The binder covers a largely hydrophobic surface of helices and strands, edged by polar loops, on a Chloroflexota target: Activator of Hsp90 ATPase homologue 1/2-like C-terminal domain-containing protein. However plausible, the structures and binding effects described here are computed, not measured.

Target sequence: MPSIHINAPTEQVFEAMCDLTRHAKWAAHDISIEASQEGPPAVGSTYASSHQGKTPDQLTVTEMRPNERFSFRSVMANKWELDFTMTVSQQVEGTLVTRGGKVTKIPLLMAPMKLLVAMASGGPEKKFLNNMKAELEAPAG

Starting design, a helical minibinder of 65 residues: MDLEELLDELDEEEMAEIEEIMKKILEIRKTYPDEEEAEEAIAELMKRHPGLSAKIQALAELLFH

Co-folded model of the target and the binder:
């Protein structure tokens, strides 16, 4: 599971992490994410994630443990589903962040792709964490 | 390129190539119980399939954003 150290307080890192609309800034490719409801994030909150105006993926928050753990499910076009979990833990200085995604549903015809895609996931996951680190460690603008 | 476009670009020959690679990966994991040796052998296998490897990487970027 990819991890990164972010030189920022754990509470600040978690507040950013649990806001899925901010994940659009950190994603490995150009996307937008919009909340489907008003109010603070909670288990059951839903979001639409779209790339270039295509049919959006549907995101649902599945777990939220303050200052510890945040999980969500992505339901994508062509019936792929992924579960993502992110964690934070306080270090002597800053915060250790982990992020892991898992393919949980895949069309039967595409089943051979599941292992190959999982093996290739490290690059995108590391890129996400690096972009998150860069934003959260940047001077206030 | 989005997920639908990338998936539409995989033809029958590429799907068959994927299945062949999967069989070879399973054999590698049986042959090399040491994780580092298995990973090295898989990396060598994927070098022989550069076009498909690039498509798998693009797909992973779309899925694991």

Every mutation is in the binder, and each design is built from the running best and compared with it.

## Design 1: D2N

What does D2N mean for binding?

Result: Predicted binding is essentially unaltered. Near the binder's N-terminus, D2 forms a salt bridge with target K54. Asparagine keeps the contact without the charge, suggesting that this ion pair adds little. The starting design remains the running best.

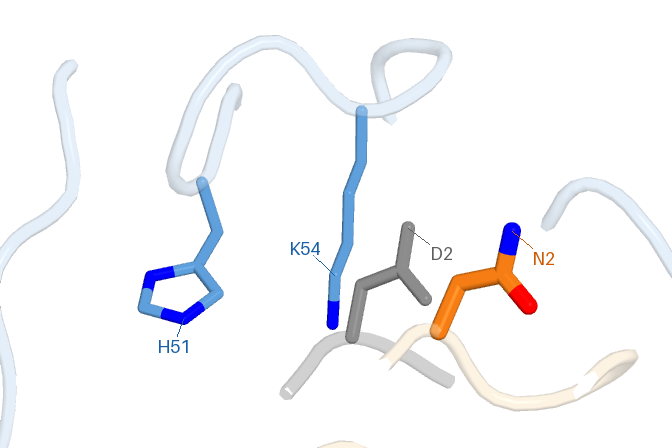
D2N beside target H51 and K54, with the old side chain gray, the new one orange and target residues blue. Throughout, dashed lines are the polar contacts of just the one model drawn; the discussion ignores those that don't recur across predictions.

## Design 2: E5Q

Would E5Q make the binder better?

Result: Probably not; it looks unchanged. Neither glutamate nor glutamine at this helix 1 position makes a steady target contact, which may be why the charge is dispensable. E5 stays.

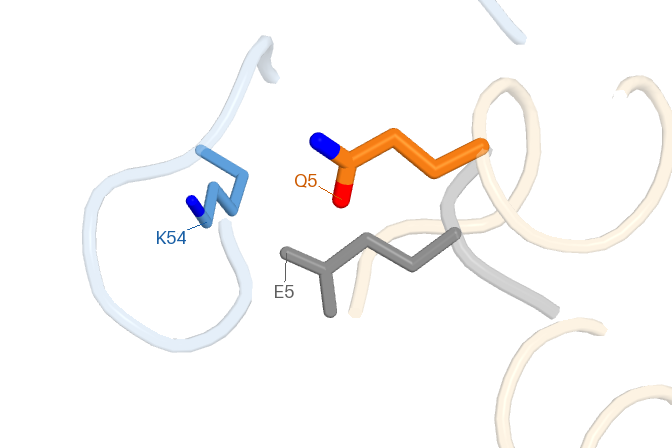
E5Q, shown with target K54.

## Design 3: I56F, Q57W, E61M

Do I56F, Q57W and E61M give tighter, looser or the same binding?

Result: Far looser, by prediction. In helix 4 of the running best, I56 rests against target L116, Q57 grazes target A120 and P124, and E61 touches P124 and makes a backbone hydrogen bond to target H29.

The mutant cannot be placed reliably, so its contacts are unknown. The new aromatic rings may crowd the helix, but no single mutation can be blamed. All are dropped.

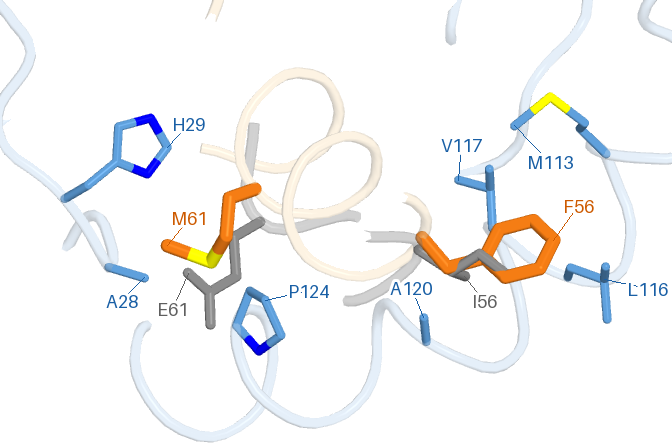
E61M and I56F, with target residues including H29, L116, A120 and P124.

## Design 4: A60Y, E61Y, F64Y

How would you describe the impact of A60Y, E61Y and F64Y on binding?

Result: Strongly negative, the prediction suggests. Beforehand, binder A60 meets target A120 and binder E61 meets target H29 and P124. Binder F64 sits in a mostly nonpolar pocket that includes target L82, F84, V103 and V117.

Tyrosine adds considerable bulk at position 60 and a polar hydroxyl at 64. Either could spoil a close fit, but no trustworthy bound arrangement emerges and the cause stays open. The mutations are discarded.

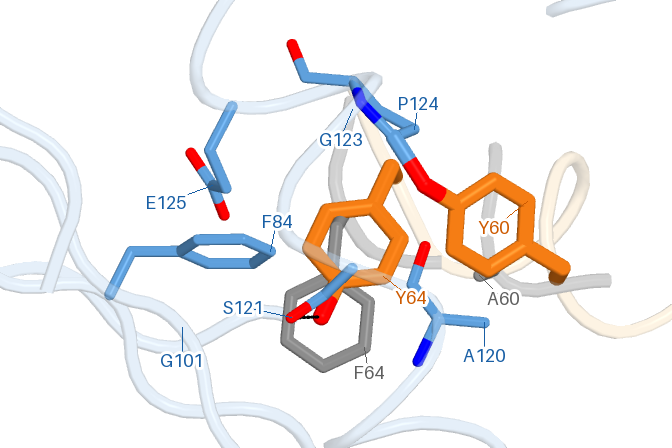
F64Y and A60Y, with target residues including F84, G101, A120 and S121.

## Design 5: H65S

Is H65S worth pursuing for binding?

Result: Yes, it is predicted to bind better. The binder's terminal histidine leans on target I31. Serine instead touches target A28 and hydrogen-bonds to its backbone. Binder F64 also gains contact with target E125, while binder E61 loses its backbone hydrogen bond to target H29.

A small polar residue may settle more easily against this target loop. H65S is carried forward in the new running best.

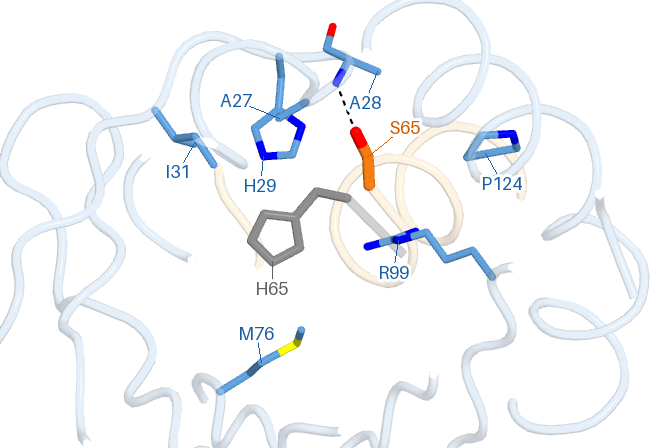
H65S, with target residues including A28, H29 and I31.

## Design 6: Q57R

What is the binding consequence of Q57R?

Result: Little or no change is predicted. On helix 4, Q57 only brushes target A120 and P124, and arginine finds no lasting partner. There seems to be little to lose here, and Q57 stays.

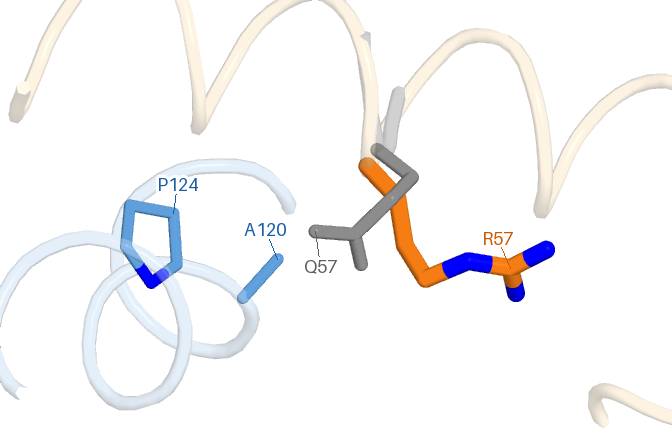
Q57R, shown with target A120 and P124.

## Design 7: I25V

Would I25V improve the binder?

Result: Probably not; it looks much the same. In helix 2, I25 skims target L116. The shorter valine contacts target M119, while binder I21 comes against L116. These nonpolar contacts appear to rearrange without net benefit, and the mutation is not kept.

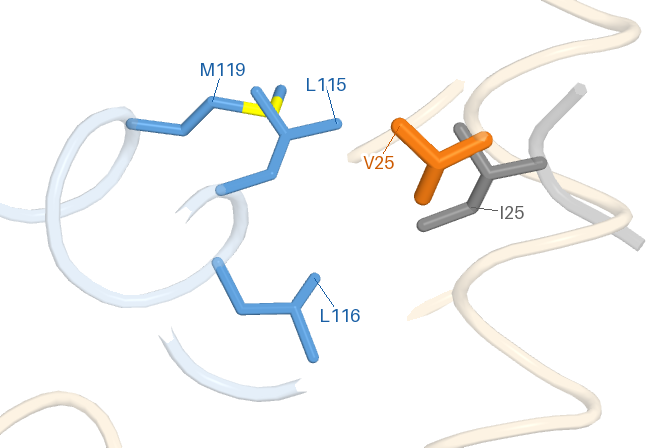
I25V, with target L115, L116 and M119.

## Design 8: D2N, I21V, S53I

What is the verdict on D2N, I21V and S53I: tighter, looser or the same?

Result: Tighter, as modelled. Binder residue 2 touches target K54 before and after. In helix 2, V21 lightly meets target L116, where I21 has no steady contact. Position 53 in helix 4 makes no stable target contact as serine or isoleucine.

Elsewhere, binder L10 gains target M113 and binder I25 gains target M119, while binder M22 loses target L116. The helices may be settling differently against the hydrophobic surface. D2N alone was neutral earlier, but credit within this combination cannot be assigned. All three mutations enter the running best.

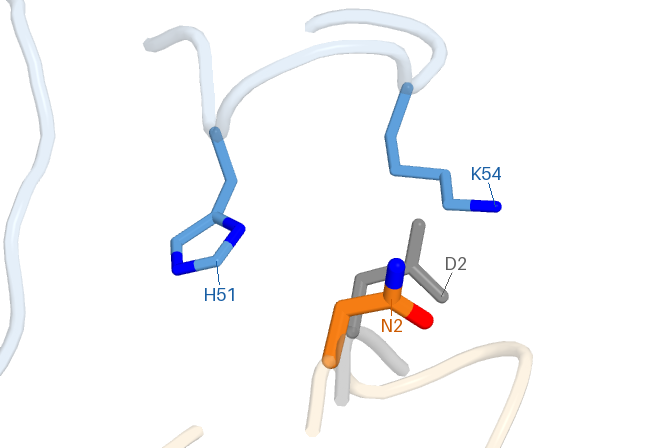
D2N, shown with target H51 and K54.

## Design 9: I25V in a new background

How does I25V affect binding now that V21 is nearby?

Result: Negligibly, according to the prediction. Binder I25 already contacts target M119; valine keeps that contact and also meets target L115. Either branched side chain seems adequate for this nonpolar patch, and I25 stays.

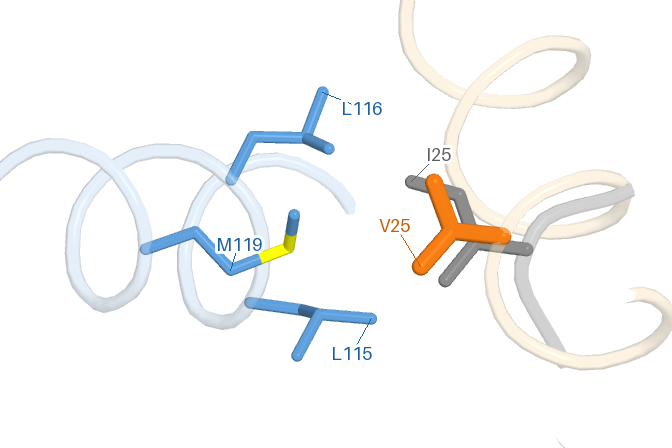
I25V beside target L115, L116 and M119.

## Design 10: L10I

Is the L10I variant worth pursuing?

Result: Yes, its predicted binding is far better. Position 10 lies in the loop between binder helices 1 and 2, and both leucine and isoleucine rest against target M113. The contacts do not explain so large a gain. Isoleucine branches closer to the backbone and might steady the loop or fit the methionine more snugly. L10I joins the running best.

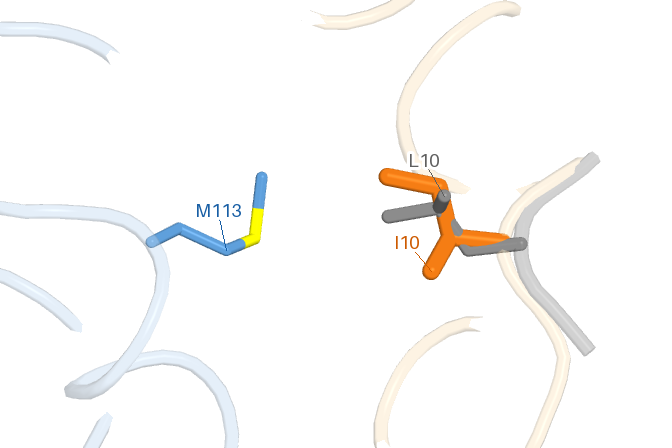
L10I beside target M113.

## Design 11: N2L, L7Y, I18F

What do N2L, L7Y and I18F together mean for binding?

Result: Greatly reduced binding is predicted. Leucine at position 2 keeps only a glancing contact with target K54. In helix 1, L7 touches target N78, W80 and M110, whereas tyrosine retains just M110. In helix 2, F18 keeps target P112 and M113 but loses L116.

Binder L3, I10 and M15 also lose target M76, M113 and M110, respectively, although new contacts form with target W80 and L116. The larger rings may displace their neighbours, but the effects cannot be separated. None is kept.

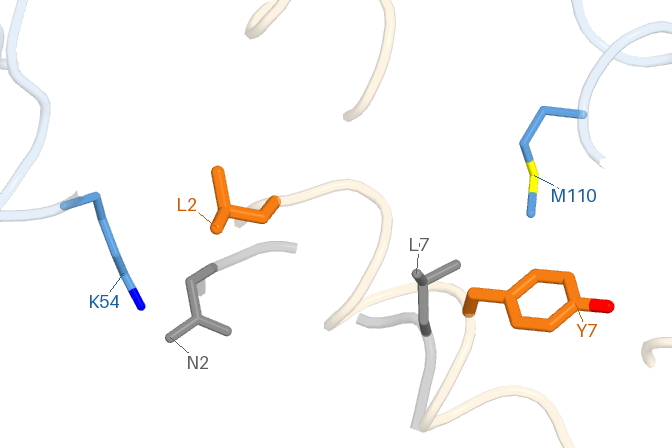
L7Y and N2L with target K54 and M110, the old binder overlaid on the new pose.

## Design 12: L63F

Would L63F make the binder better?

Result: Probably not; it looks far worse. In helix 4, leucine and phenylalanine both contact target M76, W80, L82 and V117. The differences lie elsewhere: binder F64 gains target F84, but binder L7 loses target W80, and binder I25 and L26 lose target L115.

The pocket may accept the rigid ring only by shifting the rest of the binder. L63 stays.

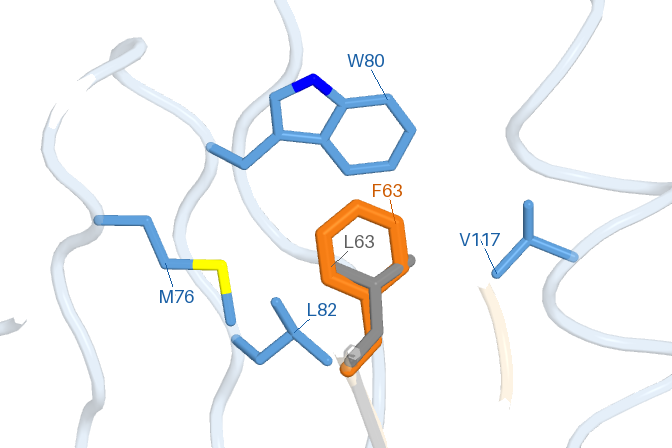
L63F among target M76, W80, L82 and V117.

## Design 13: L3V

Is binding tighter, looser or the same with L3V?

Result: About the same, as computed. Either side chain at this helix 1 position reaches target M76. Binder E61 trades target A28 for K127, binder F64 gains target F84, and binder L63 loses target V117. Binder S65 also loses its hydrogen bond to A28, so that bond alone may not explain the benefit of H65S. L3 stays.

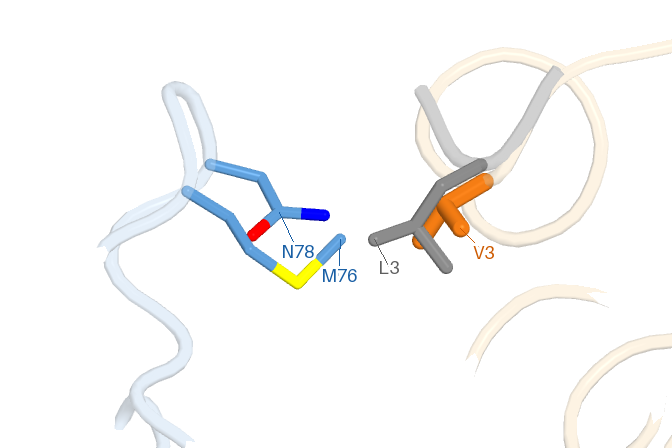
L3V, with target M76 and N78.

## Design 14: E39D

How would you describe the impact of E39D?

Result: Most likely negligible for predicted binding. The mutation shortens a helix 3 side chain while preserving its charge, and neither version steadily engages the target. The running best is unchanged.

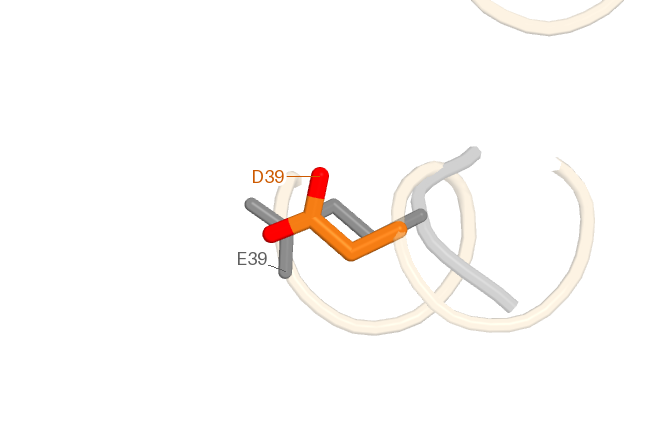
E39D, with no target residue near enough to draw.

## Design 15: L7F, M15L, L26D

Is the combination of L7F, M15L and L26D worth pursuing?

Result: No, it is predicted to bind far worse. Binder F7 keeps leucine's partners and adds target P107. In helix 2, however, M15L gives up target M110, P112 and M113 for a faint touch on L109, and L26D loses target L115. Binder I18 and V21 lose target L116, and binder E19 loses target P112, despite gains elsewhere.

Aspartate is a poor partner for a nonpolar patch, and leucine lacks methionine's reach. Both may contribute, but neither is tested alone. The set is dropped.

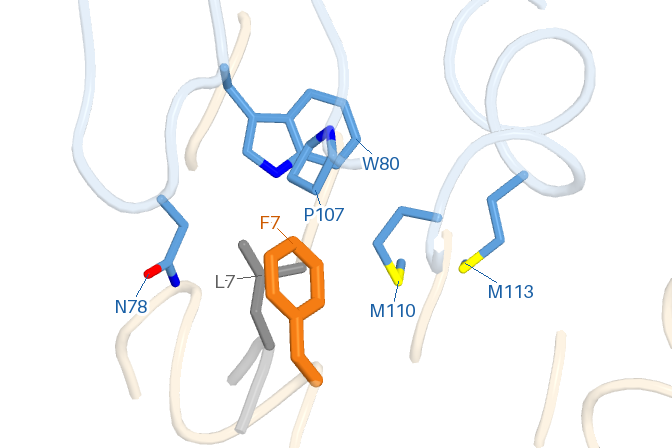
L7F, with target N78, W80, P107, M110 and M113.

## Design 16: G51K

What is the consequence of G51K for binding?

Result: Binding is expected to be about unaltered. Lysine adds length and charge to helix 4 but, like glycine, makes no sustained target contact. G51 stays.

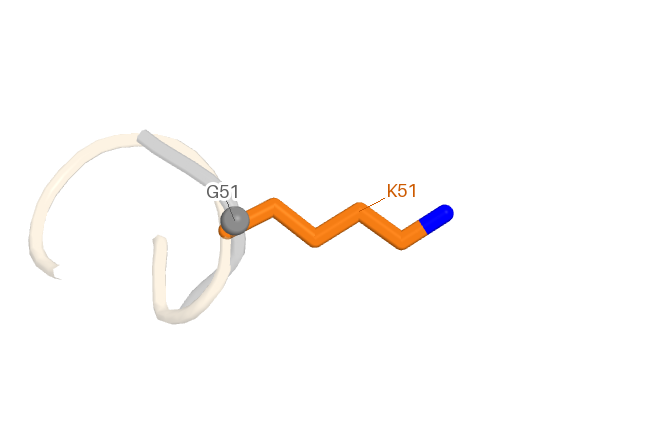
G51K, with no target residue within drawing distance.

## The overall best

Design 10 is the overall best. It carries D2N, L10I, I21V, S53I and H65S, has a confidently modelled interface, and is predicted to bind far better than the start.

Final sequence: MNLEELLDEIDEEEMAEIEEVMKKILEIRKTYPDEEEAEEAIAELMKRHPGLIAKIQALAELLFS

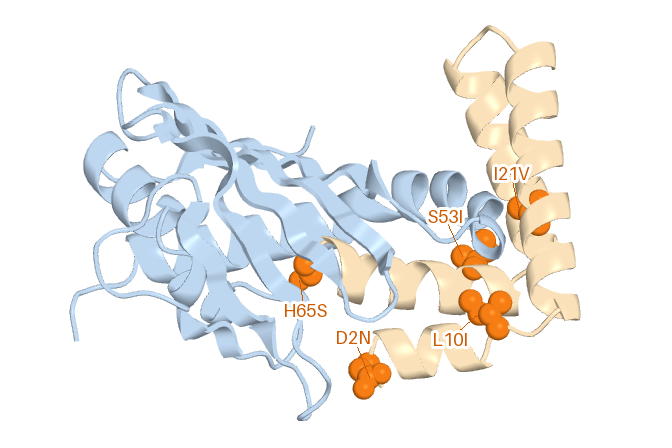
The final complex, with the target pale blue, the binder pale orange and side chains that differ from the start as orange spheres.

## What this target wants

The predictions favor closely fitted hydrophobic side chains. On binder helix 4, leucine at 63 lies against target M76, W80, L82 and V117, with F64 in the adjoining pocket and I56 and the small A60 along the target helix. Binder L7 meets target W80 and M110, while binder M15, I18, V21, M22, I25 and L26 cover the nonpolar stretch from target M110 to M119.

The clearest individual preferences are isoleucine at binder position 10 and a small polar serine at 65. N2, V21 and I53 are favored only as a group. Valine is tolerated at 3 and 25, and the mutations tried at 5, 39, 51 and 57 make little predicted difference.

The predictions argue against phenylalanine at 63 and, less directly, against charge at 26 or extra aromatic bulk across the interface. Every design introducing an aromatic residue fares far worse, though only L63F isolates that effect.